Engineer: The target is a transcriptional regulator from Bacteria candidate phyla: MSEFNEFIDLTYSIKDRALLEDFLIGITTPKERLELVQRIKIMKRLIAGDPQQQIASDLGVGIATITRGSKELSQGRFKVLKELA

The starting antibody Fv is: VH: DVQLQESGPSLVKPSQTLSLTCSVTGDSITRRYFSWIRKFPGNRLEYMGFVSYSGSTNYNPSLKSRISITRDTSKNQYYLDLNSVTTEDTATYYCANSGVEYWGQGTLVTVSA VL: DIVLTQSPATLSVTPGNSVSLSCRASQSGVEILHWYQQKSHESPRLLIKYITWLLSGIPSRFSGSGSGTDFTLSINSVETEDFGMYFCQQNSEYPFTFGGGTKLEIK

Folding the sequences together gives this model.
Amino acid sequence: MSEFNEFIDLTYSIKDRALLEDFLIGITTPKERLELVQRIKIMKRLIAGDPQQQIASDLGVGIATITRGSKELSQGRFKVLKELA
Amino acid sequence: DVQLQESGPSLVKPSQTLSLTCSVTGDSITRRYFSWIRKFPGNRLEYMGFVSYSGSTNYNPSLKSRISITRDTSKNQYYLDLNSVTTEDTATYYCANSGVEYWGQGTLVTVSA
Amino acid sequence: DIVLTQSPATLSVTPGNSVSLSCRASQSGVEILHWYQQKSHESPRLLIKYITWLLSGIPSRFSGSGSGTDFTLSINSVETEDFGMYFCQQNSEYPFTFGGGTKLEIK
Repeated sequence: MSEFNEFIDLTYSIKDRALLEDFLIGITTPKERLELVQRIKIMKRLIAGDPQQQIASDLGVGIATITRGSKELSQGRFKVLKELA
Repeated sequence: DVQLQESGPSLVKPSQTLSLTCSVTGDSITRRYFSWIRKFPGNRLEYMGFVSYSGSTNYNPSLKSRISITRDTSKNQYYLDLNSVTTEDTATYYCANSGVEYWGQGTLVTVSA
Repeated sequence: DIVLTQSPATLSVTPGNSVSLSCRASQSGVEILHWYQQKSHESPRLLIKYITWLLSGIPSRFSGSGSGTDFTLSINSVETEDFGMYFCQQNSEYPFTFGGGTKLEIK
């Protein structure tokens, strides 16, 4: 976790949007970026109350991926997405 | 804000079809999942089913083929039809969004000869 | 079907005291569990989503906890406005189900 804190600290220190985008593109693959975007979609739908089976069917992902998101919500994560909802 | 309101008959005879309407304001029914929930005498709640933003449905198996949930997107309304009712279907019927954050006020339907 | 058993069926409490309401699931793997309050002649009011998520506008004296099969709604320092019915509900598996309710009443 301490090495992950270094990632958080570096990312947080980048206040210019263009530099942040350059950094995030530089350390990820196109596939990883698609997965990140999909995870946010899943969480927004879970927060809205959409049934888990329908999310899985609509997005073409396994139910385990969806239930993992539900577990993170029950642990108090995704405060920022809850506020945006 | 999203508002939901149930309307329909308060009395239905056994063997007939119970038909209720949920009118939705403040959002489009093409953007959310919507559900019917009922509360029996004695405080038991039952989740009856939902309709998706695309019109697909999912029903509680206990209601089998008796239930139909439909919608009219031009009126921003969705509907409950419950066939072949008996006195055991006497309950307060609620419409709600899928997150169950917004509920209608509820409508009591009595099934009586 | 996942059966949710709420206990006790009735809980008498003097205002100012704290209480815990139990909801037990008939099987594990319940990750979506909600808590509702319903007062006489009103629609249910959602208090807590996903076991622990206290909704905006709900007093901080309410909290939720649990995992697996055992879930708890806690009310610290009960106020007179808190009396009424409390239901748990799971959305983890079809059909979605509710608990039988706990009536919270003045002692």

Analyst: All structures and outcomes here are computed rather than measured.

Engineer: Numbering each chain sequentially, with H: and L: for the binder's heavy and light chains and no prefix for the target, what do H:S56M and L:Y50N do?

Analyst: H:Ser56 grazes Gln54, while L:Tyr50 hydrogen-bonds to the Leu46 backbone and packs against Leu46, Ser70, Leu73 and Ser74. The pair gives a large predicted loss against the start. No reliable pose emerges, but asparagine is probably too small to replace the ring.

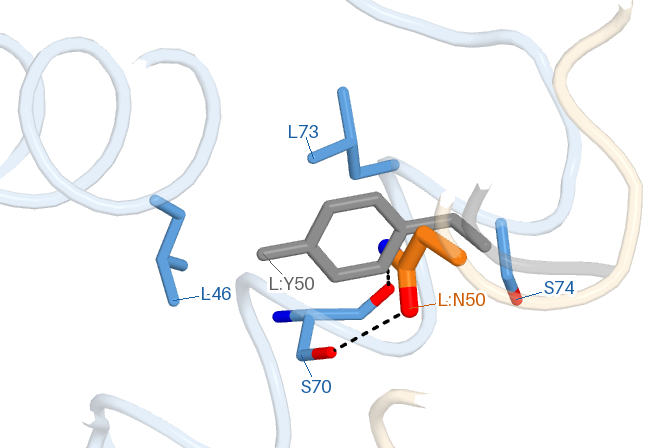
L:Y50N beside Leu46, Ser70, Leu73 and Ser74, with the old side chain gray, the new one orange and target residues blue. Only one of the repeated predictions is pictured each time, with dashes for its possible hydrogen bonds; the text goes by what most predictions agree on, which may be fewer bonds.

Engineer: What about H:Y33W with L:F96Y?

Analyst: H:Tyr33 hydrogen-bonds to Arg45 and lies against Asp50, Pro51 and Gln54; L:Phe96 also meets Pro51. Predicted affinity decreases sharply, with no dependable placement. Enlarging both rings may crowd the proline.

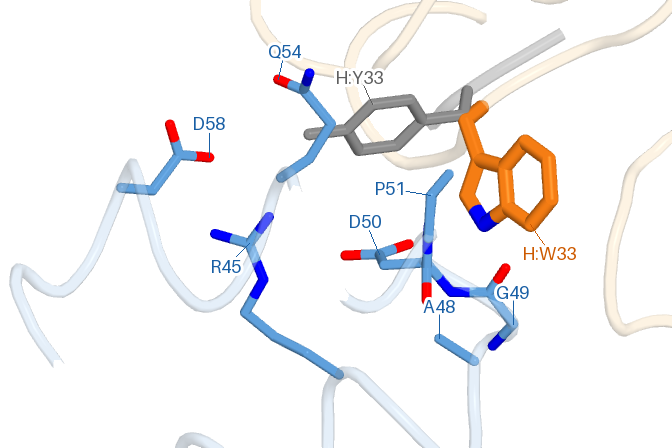
H:Y33W overlaid on the earlier pose, near Arg45, Asp50, Pro51 and Gln54.

Engineer: And L:W53D with L:F96M?

Analyst: L:Trp53 rests on Ile47 and Lys82, and L:Phe96 on Pro51. This design is predicted to destabilize the complex greatly. Its geometry is uncertain, though losing two aromatic surfaces is a plausible cause.

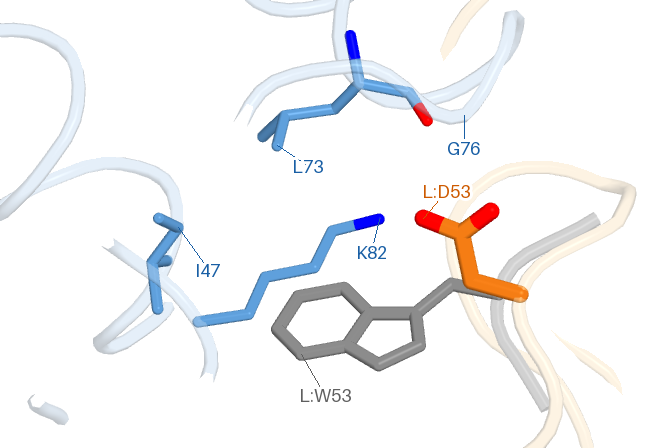
L:W53D overlaid on the earlier pose, near Ile47 and Lys82.

Engineer: How do H:G99F and L:Y50D fare?

Analyst: H:Gly99 brushes Ala48 and Gly49; L:Tyr50 spans Leu46 and the Ser70 helix. The predicted loss is large, leaving no credible pose. Bulk at the glycine or charge beside the target's leucines could be responsible.

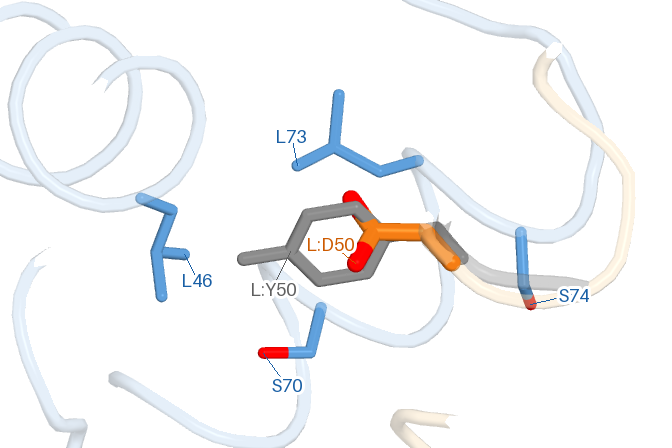
L:Y50D overlaid on the earlier pose, near Leu46, Ser70, Leu73 and Ser74.

Engineer: What happens with H:S98K and L:T52H?

Analyst: H:Ser98 lightly contacts Ala48, Gly49 and Asp50, and L:Thr52 hydrogen-bonds to the Ser74 backbone. Predicted affinity falls steeply. The binder cannot be placed reliably; both sites may suit short side chains.

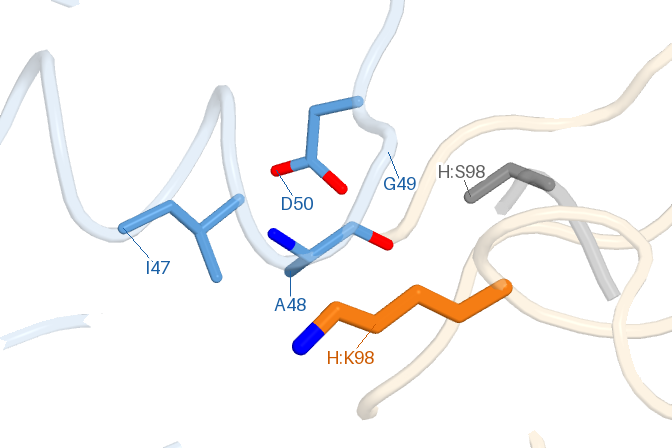
H:S98K overlaid on the earlier pose, near Ala48, Gly49 and Asp50.

Engineer: And H:S98Y with L:F96L?

Analyst: H:Ser98 borders the Gly49 loop, where L:Phe96 meets Pro51. A large predicted loss follows, without a trustworthy pose. Tyrosine might crowd the loop, or leucine might cover the proline less well.

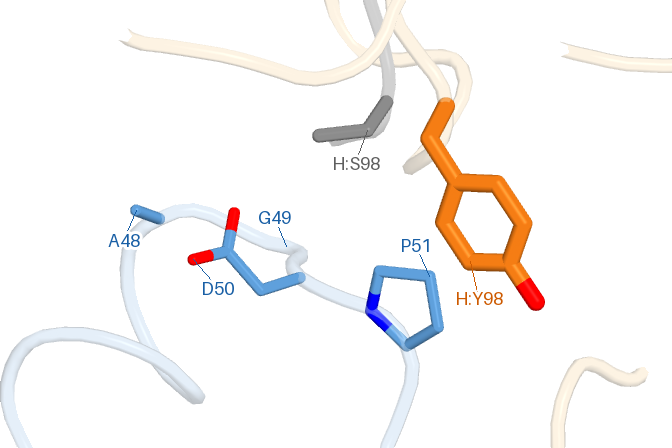
H:S98Y beside Ala48, Gly49, Asp50 and Pro51.

Engineer: What of H:S98L with L:S92R?

Analyst: H:Ser98 skirts that same loop, and L:Ser92 just reaches Gln52. Predicted affinity decreases, so the start remains the running best. Placement is again uncertain. Each larger residue at H:98 accompanies a loss, suggesting limited room, though none is tested alone.

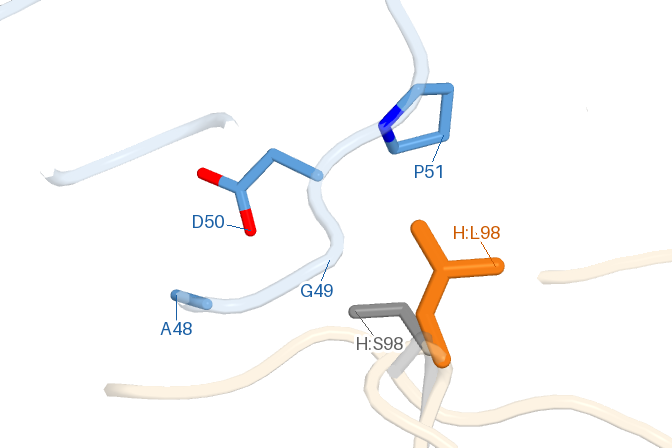
H:S98L overlaid on the earlier pose, near Ala48, Gly49 and Asp50.

Engineer: How about L:E31Y with L:S92K?

Analyst: L:Glu31 only skims Thr67, Ser70, Lys71 and Ser74, as L:Ser92 does Gln52. This is a predicted gain, and both substitutions enter the running best. L:Tyr31 packs against those helix residues, and the L:Lys92 backbone hydrogen-bonds to Gln53. The ring probably covers the helix better, but either substitution could contribute.

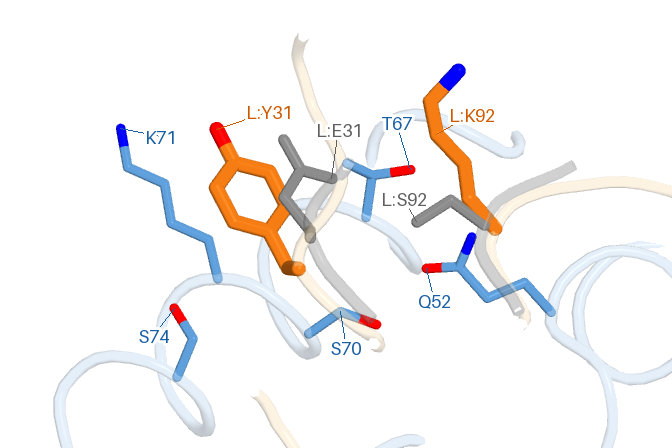
L:E31Y and L:S92K beside Gln52, Thr67, Ser70, Lys71 and Ser74.

Engineer: From there, what do L:Y50L and L:K92R do?

Analyst: L:Tyr50 links Leu46 with the Ser70 helix, and L:Lys92 bonds to Gln53. The pair is predicted to destabilize the complex strongly. L:Arg92 keeps the backbone bond, but L:Leu50 packs only against Leu73, and L:Tyr31 loses Ser74. The missing ring and hydroxyl at L:50 seem the likelier cause.

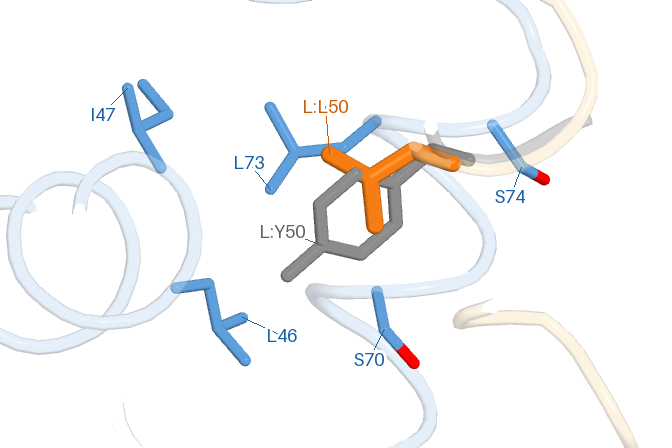
L:Y50L beside Leu46, Ser70, Leu73 and Ser74.

Engineer: And H:Y33R with L:I51F?

Analyst: H:Tyr33 bonds to Arg45 and covers Asp50, Pro51 and Gln54; L:Ile51 sits against Ser74. Predicted affinity drops heavily, with no convincing pose. Arg45 may repel the new arginine, or phenylalanine may fit poorly.

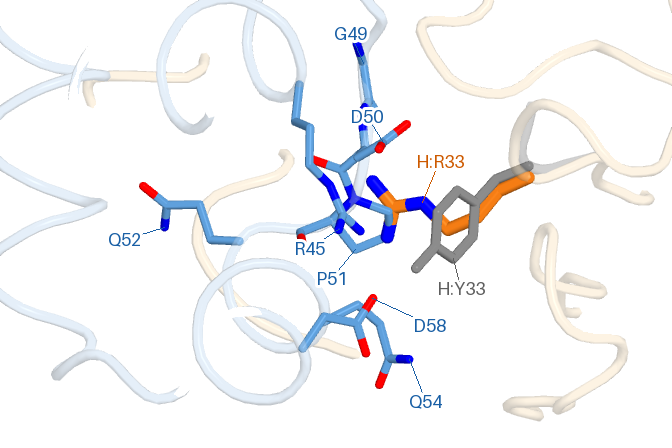
H:Y33R overlaid on the earlier pose, near Arg45, Asp50, Pro51 and Gln54.

Engineer: What comes of H:G99H with L:Y31G?

Analyst: H:Gly99 lies at the edge of Ala48 and Gly49, while L:Tyr31 covers the helix from Thr67 to Ser74. The result is a large predicted loss and an unresolved arrangement. Stripping the helix contact and crowding the loop are both possible reasons.

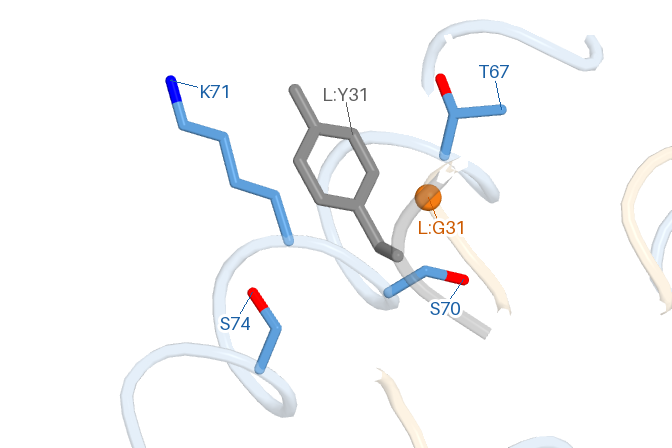
L:Y31G beside Thr67, Ser70, Lys71 and Ser74.

Engineer: And H:Y33W with H:Y53H?

Analyst: Both tyrosines contact Arg45, with H:Tyr33 also covering Asp50, Pro51 and Gln54. Predicted affinity is essentially unchanged, so neither substitution is kept. H:Trp33 retains packing against Asp50 and Pro51, while H:His53 grazes Arg45 and Asp58. Tryptophan seems tolerable here, casting suspicion on its earlier partner L:F96Y, although the background differs.

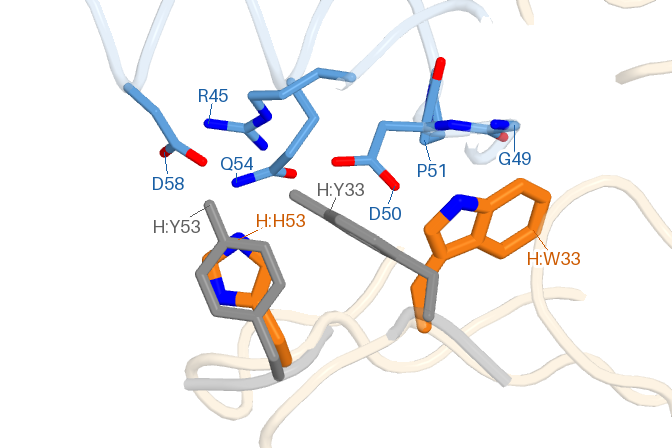
H:Y33W and H:Y53H beside Arg45, Asp50, Pro51 and Asp58.

Engineer: What about L:Y50L with L:T52Y?

Analyst: L:Tyr50 and L:Thr52 hydrogen-bond to the backbones of Leu46 and Ser74, respectively. Replacing them brings a large predicted loss. L:Leu50 hardly reaches Ile47 and Leu73, and L:Tyr52 packs against Ser74 without bonding. Elsewhere, L:Ile51 loses Ser74, and L:Lys92 and L:Tyr94 lose Gln53. New hydrogen bonds from H:Tyr33 to Asp58 and the L:Asn91 backbone to Gln52 apparently cannot compensate.

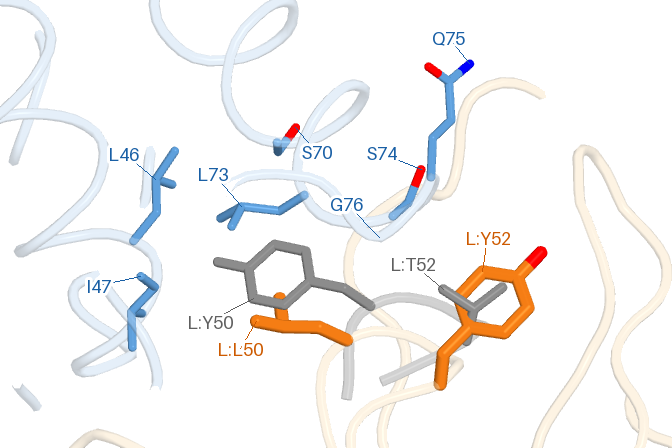
L:Y50L and L:T52Y beside Leu46, Ile47, Leu73 and Ser74.

Engineer: How do L:W53L and L:F96W fare?

Analyst: L:Trp53 covers Ile47 and Lys82, and L:Phe96 touches Pro51. Predicted affinity decreases greatly, and no pose is dependable. Leucine may cover too little, or tryptophan may demand too much room.

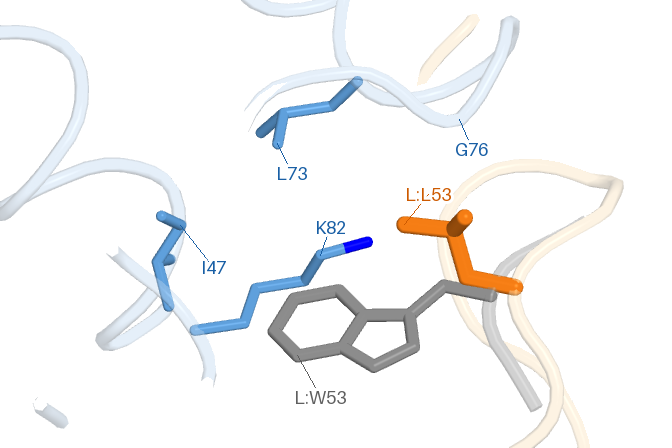
L:W53L beside Ile47, Leu73, Gly76 and Lys82.

Engineer: And L:Y31G with L:I32P?

Analyst: L:Tyr31 lies along the Ser70 helix, and L:Ile32 contacts Gln52 and Ser70. The design is predicted to destabilize the complex. L:Gly31 merely brushes Ser70, L:Pro32 keeps only Gln52, and the L:Lys92 bond to Gln53 disappears. Reduced helix coverage probably matters.

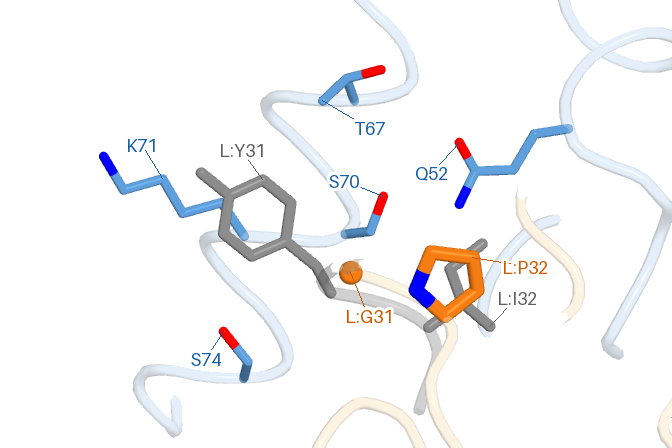
L:Y31G and L:I32P beside Gln52, Thr67, Ser70, Lys71 and Ser74.

Engineer: What do L:K49E and L:T52S do?

Analyst: The framework residue L:Lys49 hydrogen-bonds to the Ile47 backbone, and L:Thr52 to that of Ser74. There is a predicted loss. L:Ser52 keeps its bond, and L:Glu49 trades the Ile47 bond for a salt bridge with Lys82. L:Trp53 exchanges Ile47 for Gly76, while L:Tyr50 stops packing against Leu46. The charge pair seemingly cannot repay the lost hydrophobic contact.

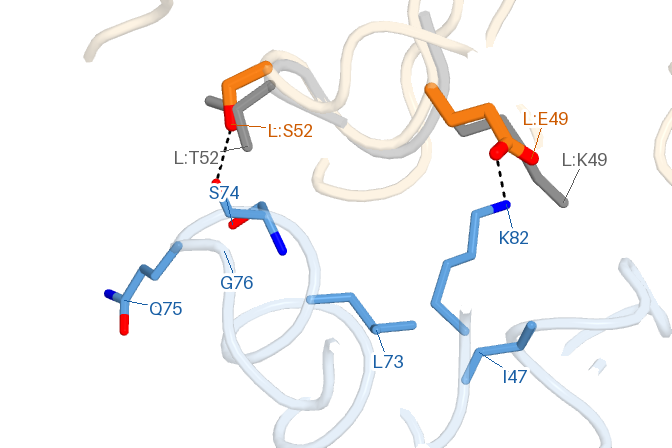
L:T52S and L:K49E beside Ile47, Ser74, Gly76 and Lys82.

Engineer: What about H:Y33D with L:Y31L?

Analyst: H:Tyr33 lies over Asp50 and Pro51, and L:Tyr31 over the Ser70 helix. Predicted affinity falls sharply, with no reliable structure. Asp50 may repel the aspartate, and leucine may cover less of the helix.

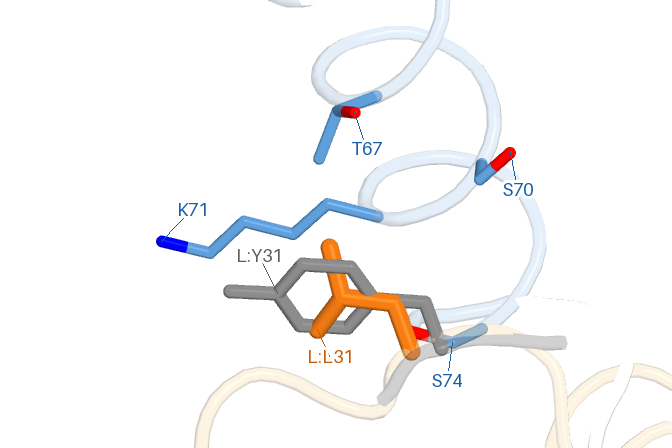
L:Y31L overlaid on the earlier pose, near Thr67, Ser70, Lys71 and Ser74.

Engineer: And H:Y33F with L:I32Q?

Analyst: H:Tyr33 bonds to Arg45 and packs against Asp50, Pro51 and Gln54; L:Ile32 rests on Gln52 and Ser70. Predicted affinity increases, making this the running best. H:Phe33 keeps the packing without the Arg45 bond, and L:Gln32 hydrogen-bonds to Gln52 and Ser70. An amide plausibly suits these polar neighbours better, though the two effects cannot be separated.

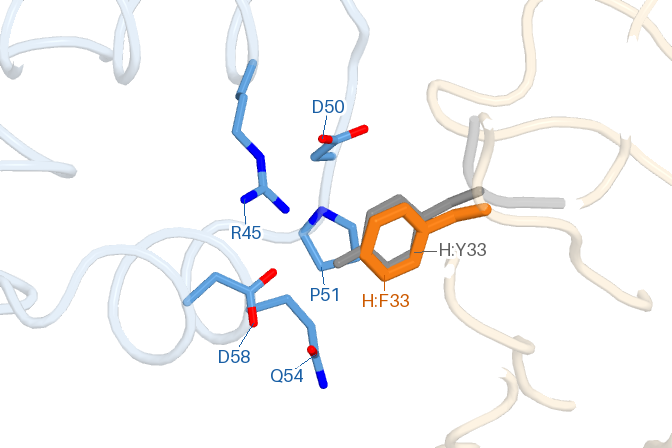
H:Y33F beside Arg45, Asp50, Pro51 and Gln54.

Engineer: Which design is best overall?

Analyst: The one carrying H:Y33F, L:E31Y, L:I32Q and L:S92K, a large predicted gain over the start, with moderate confidence in its modelled interface: VH: DVQLQESGPSLVKPSQTLSLTCSVTGDSITRRFFSWIRKFPGNRLEYMGFVSYSGSTNYNPSLKSRISITRDTSKNQYYLDLNSVTTEDTATYYCANSGVEYWGQGTLVTVSA VL: DIVLTQSPATLSVTPGNSVSLSCRASQSGVYQLHWYQQKSHESPRLLIKYITWLLSGIPSRFSGSGSGTDFTLSINSVETEDFGMYFCQQNKEYPFTFGGGTKLEIK

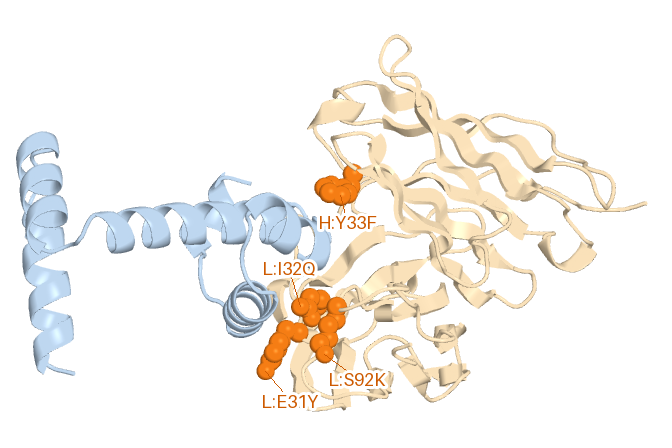
The whole final complex, with the target pale blue, the binder pale orange and side chains that differ from the start as orange spheres.

Engineer: What does this target want from a binder?

Analyst: Because the substitutions come in pairs, individual preferences are inferences. The predictions favor aromatic coverage: L:Tyr31 and L:Tyr50 along the Ser70 helix, L:Trp53 over Ile47 and Lys82, and H:Phe33, H:Phe50 and L:Phe96 around Pro51. At H:33, the ring appears more important than a hydroxyl.

They also favor hydrogen bonds to the target's backbone from L:Lys49, L:Tyr50 and L:Thr52, an amide at L:32 between Gln52 and Ser70, and the L:Lys92 backbone bonding to Gln52 and Gln53. Small residues seem to suit H:98 and H:99, where serine and glycine bond to the Ala48 and Gly49 backbones in the final model. The predictions argue against bulk at those two positions, charge at H:33, charge reversal at L:49, and removing the rings at L:31, L:50, L:53 or L:96.